The target was 6-carboxy-5,6,7,8-tetrahydropterin synthase from Planctomycetota.

Target sequence: MSSAPDPAPFSLEVEVEFAAAHAIVLMGERERLHGHNWRVVVSVAGDRLDGEELLCDFHAIERMLGAIVAPFRDGNLNETAPFDRVNPTAEAVARYIGAELAAALIRTTPTVHLEWVRVTEAPRCTAVVRLARAQRQQP

Starting minibinder sequence: SSSESVRAGGRRFKIFAEDDGSAVILAIRPLENPPPEMDLEVIANGRRYRVHVEKIPNSFAVEILTDEKLSDEERFAIAEAVIDKLLELQ

Modelled complex:
């Protein structure tokens, strides 16, 4: 028997881009503020299609992702919550987006789950956050 | 902290004033053929400034070669003149 859950048979990838500057603390020193054209790709997965052969409302996912990143667009991440207090690394950005989108999906689209978030801050520089598929209930 | 939005050449930019006296120009849509690095002279508010401009990811760092303490407004004006130069080189 497999000790790992099988992947869901269906997934959709949704992408957003935004321009934003950031400076991270590296080895105890804050780097110079600089910009990226940030690219975010999320994978939303599920086990079933609906009566119209759709996994979910693609545009609703796009709107939720867009709303999550909207405060970052055209700005300085270091001055925008939560990165006014959290080092704005690609990993931290991916973790934040993942937490926000997963919570939104639980509330709005419970038939699907967030598999992963990929955040690319520069070509060939991508951070990935992977989320667990199954929730365990513990008595 | 302080920033200024600039529209020039059909493009949008954001200028950030840094605590070390420099400025950073964020190109909202990246320039297609950005110059890599250069020294410039620009005129802002009727004064001449020497600047060192370095291309960085999606941005340009502007080091203003002066011993003067410049206000944010003065640095924004200098960076706007740098934007004009960058666009001329496209």
């Amino acid at each position: 028997m497999s000790s790992a859950p099988d992947p869901a048979p269906f997934s959709l990838e949704v992408e957003v881009e935004f321009a934003a500057a950031h400076a991270i603390v590296l080895m105890g020193e804050r780097e110079r503020l600089h910009g990226h054209n940030w690219r975010v790709v999320v994978s939303v997965a599920g086990d079933r299609l609906d009566g119209e052969e759709l996994l979910c409302d693609f545009h609703a996912i796009e709107r939720m992702l867009g709303a999550i990143v909207a405060p970052f667009r055209d700005g300085n991440l270091n001055e925008t919550a939560p990165f006014d207090r959290v080092n704005p690394t690609a990993e931290a950005v991916a973790r934040y987006i993942g937490a926000e989108l997963a919570a939104a999906l639980i509330r709005t689209t419970p038939t699907v789950h967030l598999e992963w978030v990929r955040v690319t801050e520069a070509p060939r520089c991508t951070a990935v956050v992977r989320l667990a598929r199954a929730q365990r209930q513990q008595p | 902290s302080s920033s200024e939005s600039v529209r020039a050449g059909g493009r949008r930019f954001k200028i950030f004033a840094e605590d070390d006296g420099s400025a950073v120009i964020l190109a909202i849509r990246p320039l297609e053929n950005p110059p890599p690095e250069m020294d410039l002279e620009v005129i802002a508010n009727g004064r001449r400034y020497r600047v060192h401009v370095e291309k960085i990811p999606n941005s340009f760092a502007v080091e203003i070669l002066t011993d003067e303490k410049l206000s944010d407004e003065e640095r924004f004006a200098i960076a706007e003149a740098v934007i004009d130069k960058l666009l001329e080189l496209q």

All structures and outcomes described here were predicted by computation, and none was measured.

The first candidate carried L26→W in strand 3 of the binder, where leucine lay against the target's A20. Predicted binding was essentially unchanged, and the starting design was kept. The tryptophan also reached target A19, A21, G35 and D74, but binder F16, E18 and I28 gave up some packing, which may have offset the wider coverage.

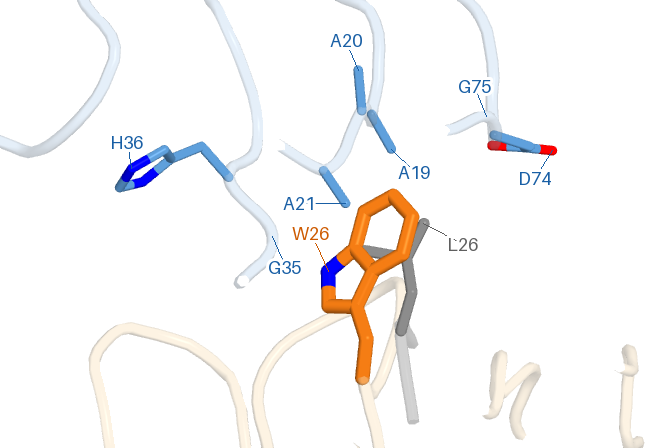
L26→W near target A19, A20, A21, G35 and D74, with the old side chain gray, the new one orange and target residues blue. Here and below, any dashes link polar atoms that lie close in one sampled model; the description keeps to bonds found in a majority of the models.

R12→F and K14→M replaced strand 2 residues that held the target's D74, the arginine by a salt bridge and the lysine by a hydrogen bond to its backbone. The pair was predicted to impair binding. No reliable complex emerged, plausibly because neither hydrophobic side chain could supply those polar bonds.

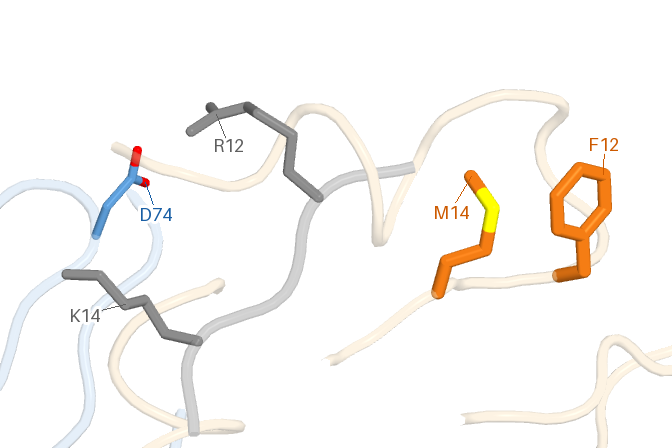
R12→F and K14→M overlaid on the earlier design's pose, beside target D74.

The next candidate combined R12→N with E54→R in strand 5, altering the salt-bridge partners of target D74 and R32. It was expected to be a weaker binder than the starting design, and its placement was uncertain. An arginine facing target R32 might have been repelled, although the lost charge at position 12 could equally have been responsible.

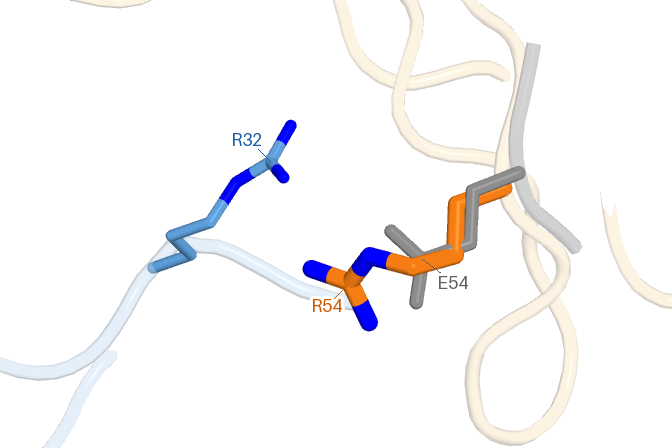
E54→R beside target R32.

R12→M altered only the binder arginine that paired with target D74. The result was a predicted loss, with no dependable binding geometry. Since methionine is also long and flexible, the likely missing ingredient was arginine's charged, hydrogen-bonding tip.

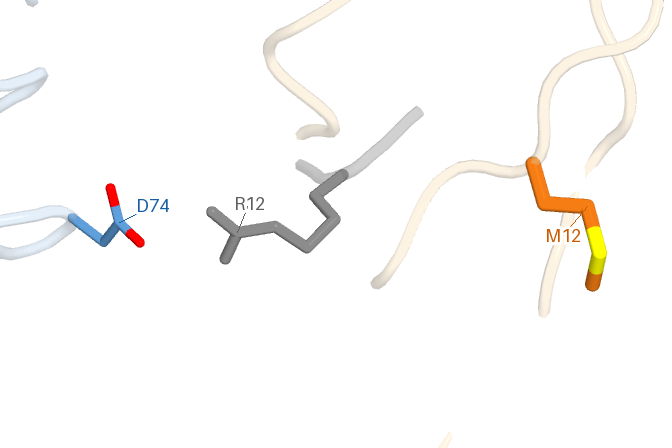
R12→M overlaid on the earlier design's pose, with target D74.

E18→S shortened a strand 2 residue that paired with target R30 and touched L33, while S59→N changed a strand 6 residue hydrogen-bonded to the backbone of target G35. This candidate was disfavored by the calculation. Its contacts could not be assigned, and disruption at either site might have accounted for the result.

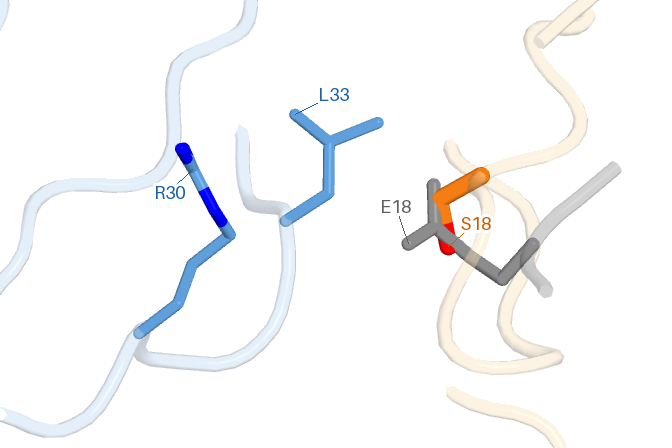
E18→S with target R30 and L33.

E18→Y, made alone, put an aromatic ring in place of the same glutamate beside target R30 and L33. It was predicted to diminish binding and gave no well-defined complex. A carboxylate apparently suited the neighborhood of the target's arginine better than a bulky neutral ring.

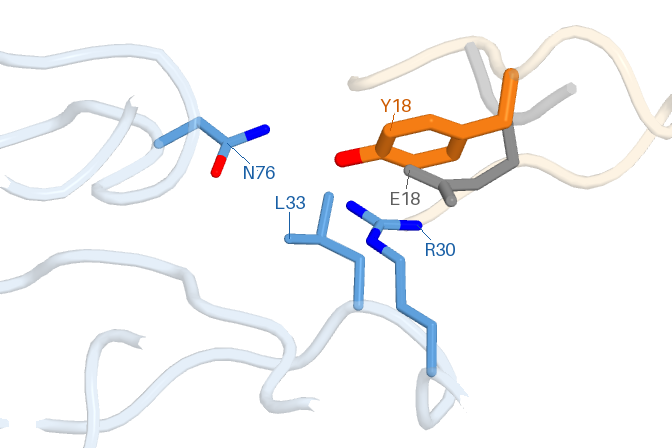
E18→Y overlaid on the earlier design's pose, near target R30, L33 and N76.

F16→Y was then paired with N58→Q. In strand 2, F16 nestled among target A21, L33, G75 and N76, while the loop residue N58 rested on target G35, H36 and N37. The outcome was a predicted loss, and the binder could not be placed reliably. Both mutations added only a little bulk, suggesting that at least one site had little room to spare.

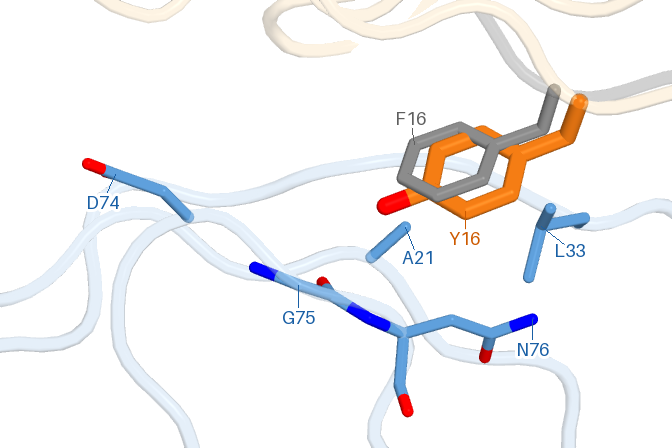
F16→Y among target A21, L33, G75 and N76.

E18→K reversed the charge facing target R30, and A61→L enlarged a strand 6 residue that touched target R32. Together they were predicted to impair binding, leaving the arrangement of the complex in doubt. Repulsion between the lysine and target R30 was a plausible cause, though the leucine's effect was not separated from it.

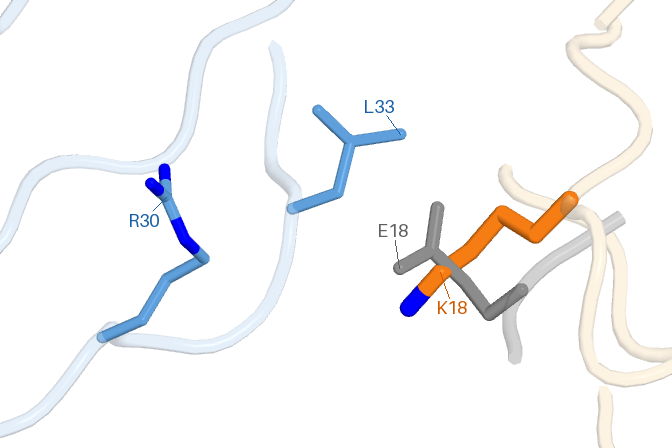
E18→K near target R30 and L33.

F16→Q and L26→D put polar groups where the binder had covered target A20, A21, L33, G75 and N76. The candidate was expected to be a weaker binder, and no trustworthy pose was found. Burying an amide or a carboxylate against alanine and leucine would probably cost hydration with little return.

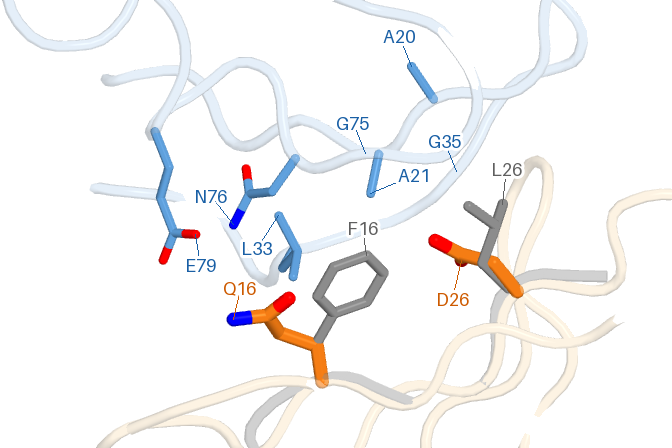
F16→Q and L26→D overlaid on the earlier design's pose, near target A20, A21, L33 and N76.

I56→F in strand 5 came with P57→L in the adjoining loop. Both original residues touched target H34, and the proline also met H36 and shared a backbone hydrogen bond with G35. The calculation showed no clear preference, so the starting design remained the best design so far. F56 kept the contact with target H34, which binder S59 now touched too, whereas L57 retained only target H36. These changes may have cancelled out.

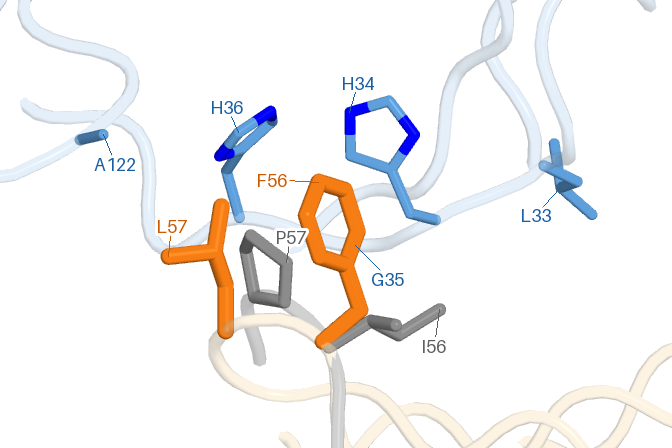
I56→F and P57→L beside target H34, G35 and H36.

I56→M replaced the same isoleucine against target H34, together with D84→E at a helix 1 position without lasting target contact. The predicted gain was large, and this candidate became the best design so far. M56 spanned target R32 and H34, while binder L26 picked up target D74 and binder S59 picked up target H34. Flexible, unbranched methionine probably fitted this surface better, although a contribution from E84, which still made no steady contact, could not be excluded.

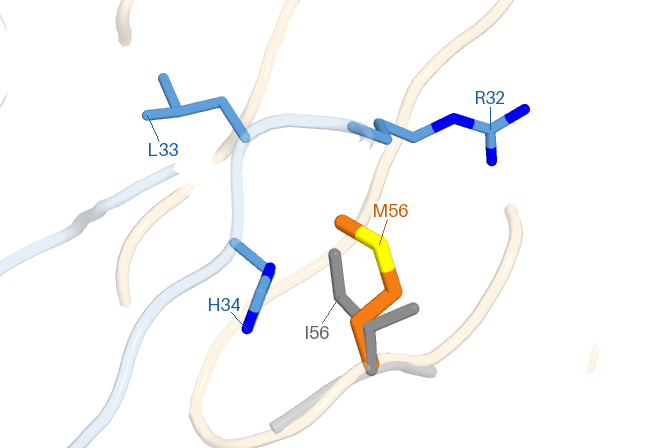
I56→M with target R32, L33 and H34.

On this new background, L26→R changed the leucine covering target A19, A20 and D74, and E54→D shortened the acid paired with target R32. The candidate was expected to be a much weaker binder, with no settled pose. Arginine may have been ill suited to the alanine patch, or aspartate too short to reach its partner.

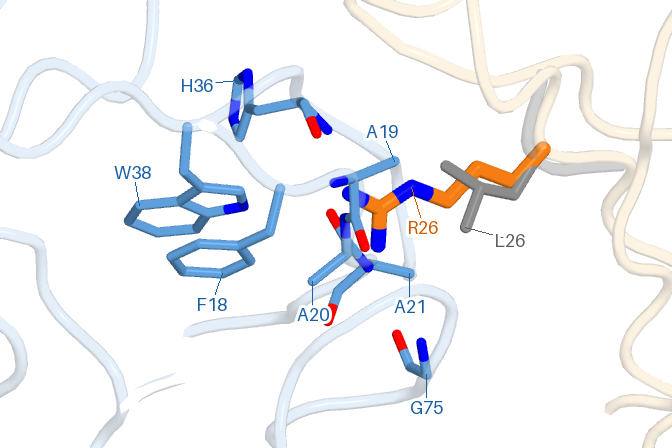
L26→R overlaid on the earlier design's pose, near target A19, A20 and A21.

S1→V altered a strand 1 residue that only grazed target E79, and F16→Y added a hydroxyl to the ring among target A21, L33, G75 and N76. The pair was strongly disfavored by the calculation and could not be positioned with confidence. Tyrosine had now appeared in two predicted losses, hinting that the hydroxyl was unwelcome, though neither candidate isolated it.

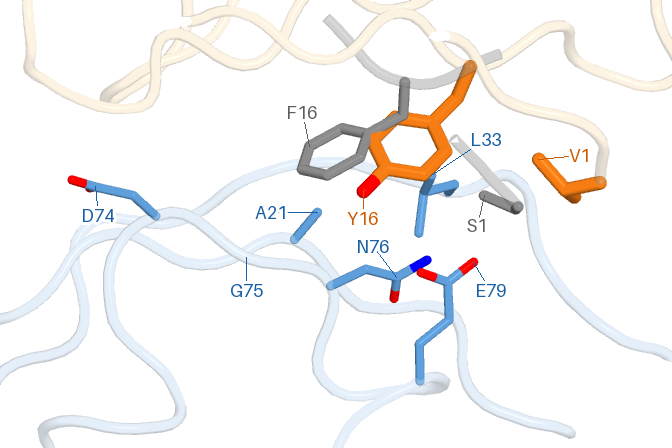
S1→V and F16→Y with target A21, L33, G75, N76 and E79.

V24→I enlarged a strand 3 residue lying on target L33, and A61→N placed an amide where alanine touched target R32. The mutations were predicted to diminish binding greatly. Yet both positions kept their packing, N61 added a hydrogen bond to target R32, and binder N58 added another to the backbone of target H36. The contacts did not explain the loss.

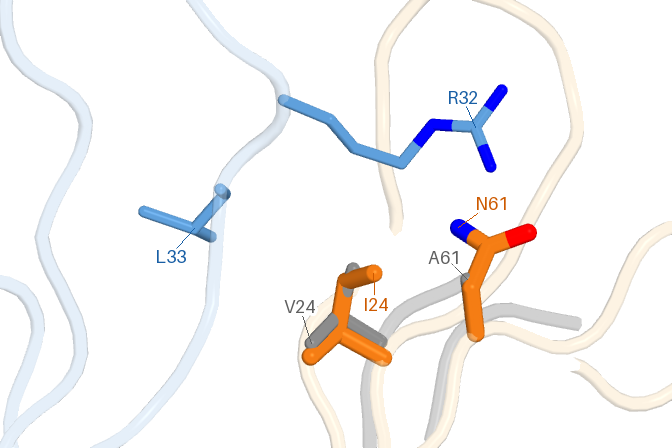
V24→I and A61→N beside target R32 and L33.

P57→Q and N58→F rebuilt the binder loop that ran along target H34 to N37 and bonded to the backbone of G35. A large predicted loss followed, without a credible complex. The phenyl ring may have crowded the target strand, but the glutamine could also have contributed.

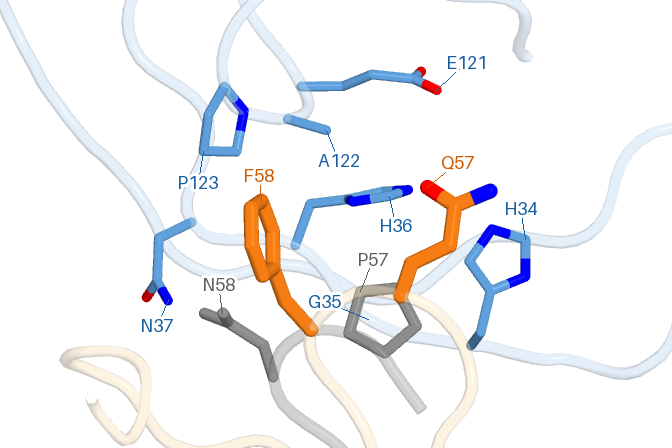
P57→Q and N58→F along target H34, G35, H36 and N37.

A61→H alone replaced the small strand 6 side chain next to target R32. It was predicted to boost binding and was carried forward. The histidine still lay against that arginine, while target N37 exchanged its packing with binder N58 for a hydrogen bond to the backbone of binder I28. The flat ring may have offered the arginine a broader surface than a methyl group could.

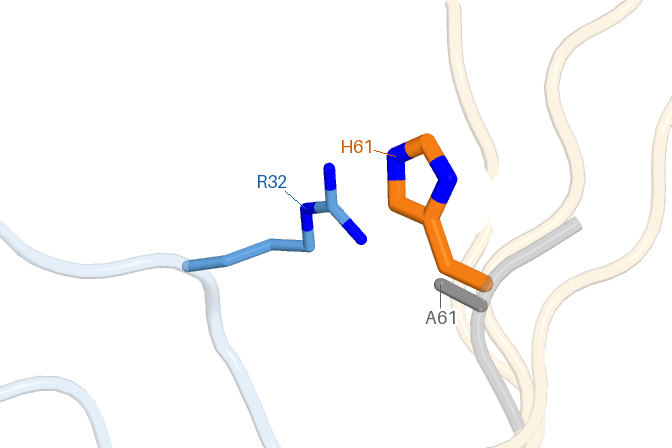
A61→H beside target R32.

E18→K and E54→M removed the binder acids that formed salt bridges with target R30 and R32. Relative to the best design so far, they were predicted to impair binding severely, and the pose was unresolved. Losing both negative charges and adding a positive one probably left the binder poorly matched to these arginines.

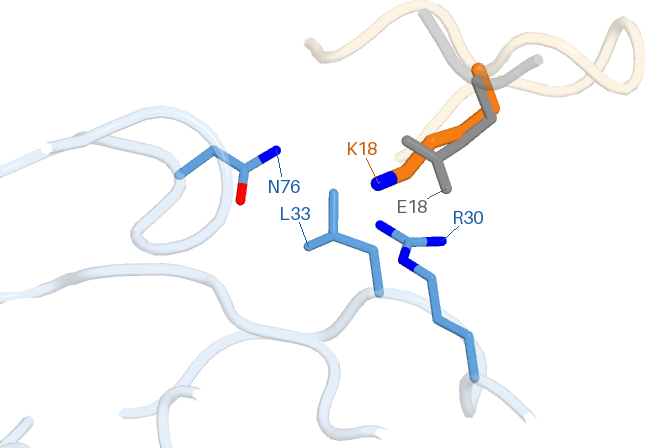
E18→K overlaid on the earlier design's pose, with target R30, L33 and N76.

L26→Q changed the leucine then touching target A20 and D74, and E54→G deleted the side chain paired with target R32. The predicted loss was large. Q26 lay against target A20 and G35, and binder F16 gained contact with target A21, but G54 had no stable partner. The missing salt bridge was a likely cause, although glycine might also have loosened the strand and glutamine might have suited the nonpolar patch poorly.

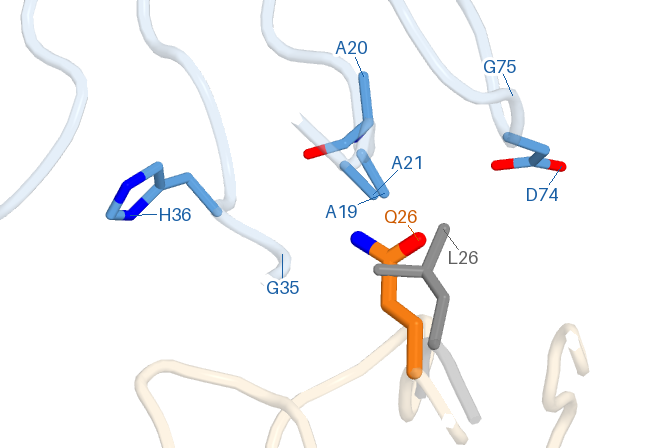
L26→Q near target A20, G35 and D74.

R11→H changed a strand 2 residue with no persistent target contact, while P57→D replaced the proline that touched target H34 and H36 and bonded to the backbone of G35. The candidate was expected to be a stronger binder, and both mutations were kept. H11 made no steady contact, but D57 lay against target H36 and hydrogen-bonded to it. Binder N58 took over the backbone bond to target G35, and binder L26 spread onto target A19 and G35, while binder I28 and P30 lost touch with target N37. A polar partner for the target histidine plausibly helped, though the aspartate was not tested alone.

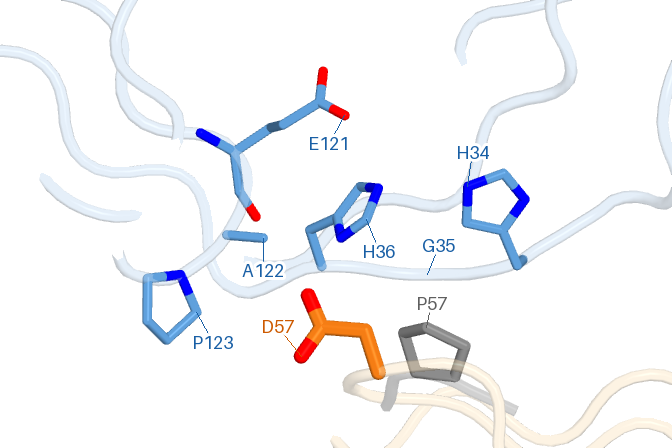
P57→D beside target H34, G35 and H36.

The best design overall carried R11→H, I56→M, P57→D, A61→H and D84→E. It was expected to be a much stronger binder than the starting design, and its interface was modelled with confidence.

Final sequence: SSSESVRAGGHRFKIFAEDDGSAVILAIRPLENPPPEMDLEVIANGRRYRVHVEKMDNSFHVEILTDEKLSDEERFAIAEAVIEKLLELQ

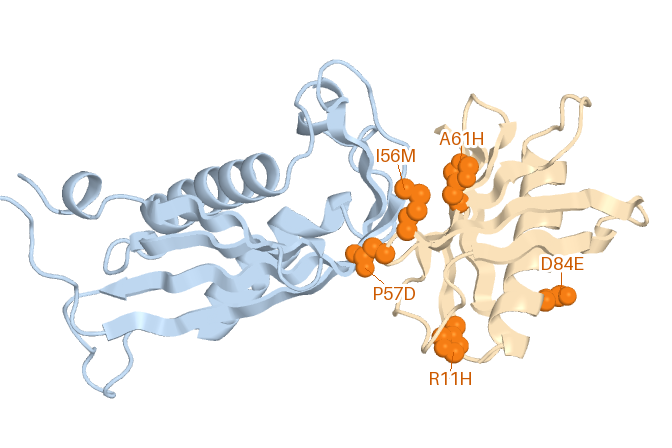
The final complex, with the target pale blue, the binder pale orange and side chains that differ from the start as orange spheres.

Taken together, the predictions favored a hydrophobic center flanked by complementary charges. Binder F16, V24 and L26 covered the target's A19 to A21 and L33. Tryptophan was tolerated at position 26, whereas every candidate with a more polar residue at 16 or 26 was disfavored, always alongside a second mutation. At the edges, the predictions favored keeping binder R12 and K14 against target D74, and binder E54 against target R32. Glutamate was also preferred at position 18, although its salt bridge to target R30 was absent from the final model.

The predicted gains accompanied changes facing target R32 to H36: a flexible methionine at binder position 56, a hydrogen-bonding aspartate at 57 and a histidine ring at 61, with N58 and S59 retained to bond with the backbone of target G35. The calculations argued against neutralizing or reversing the flanking charges and, more tentatively, against enlarging position 58. They also showed that added hydrogen bonds did not by themselves guarantee a predicted gain.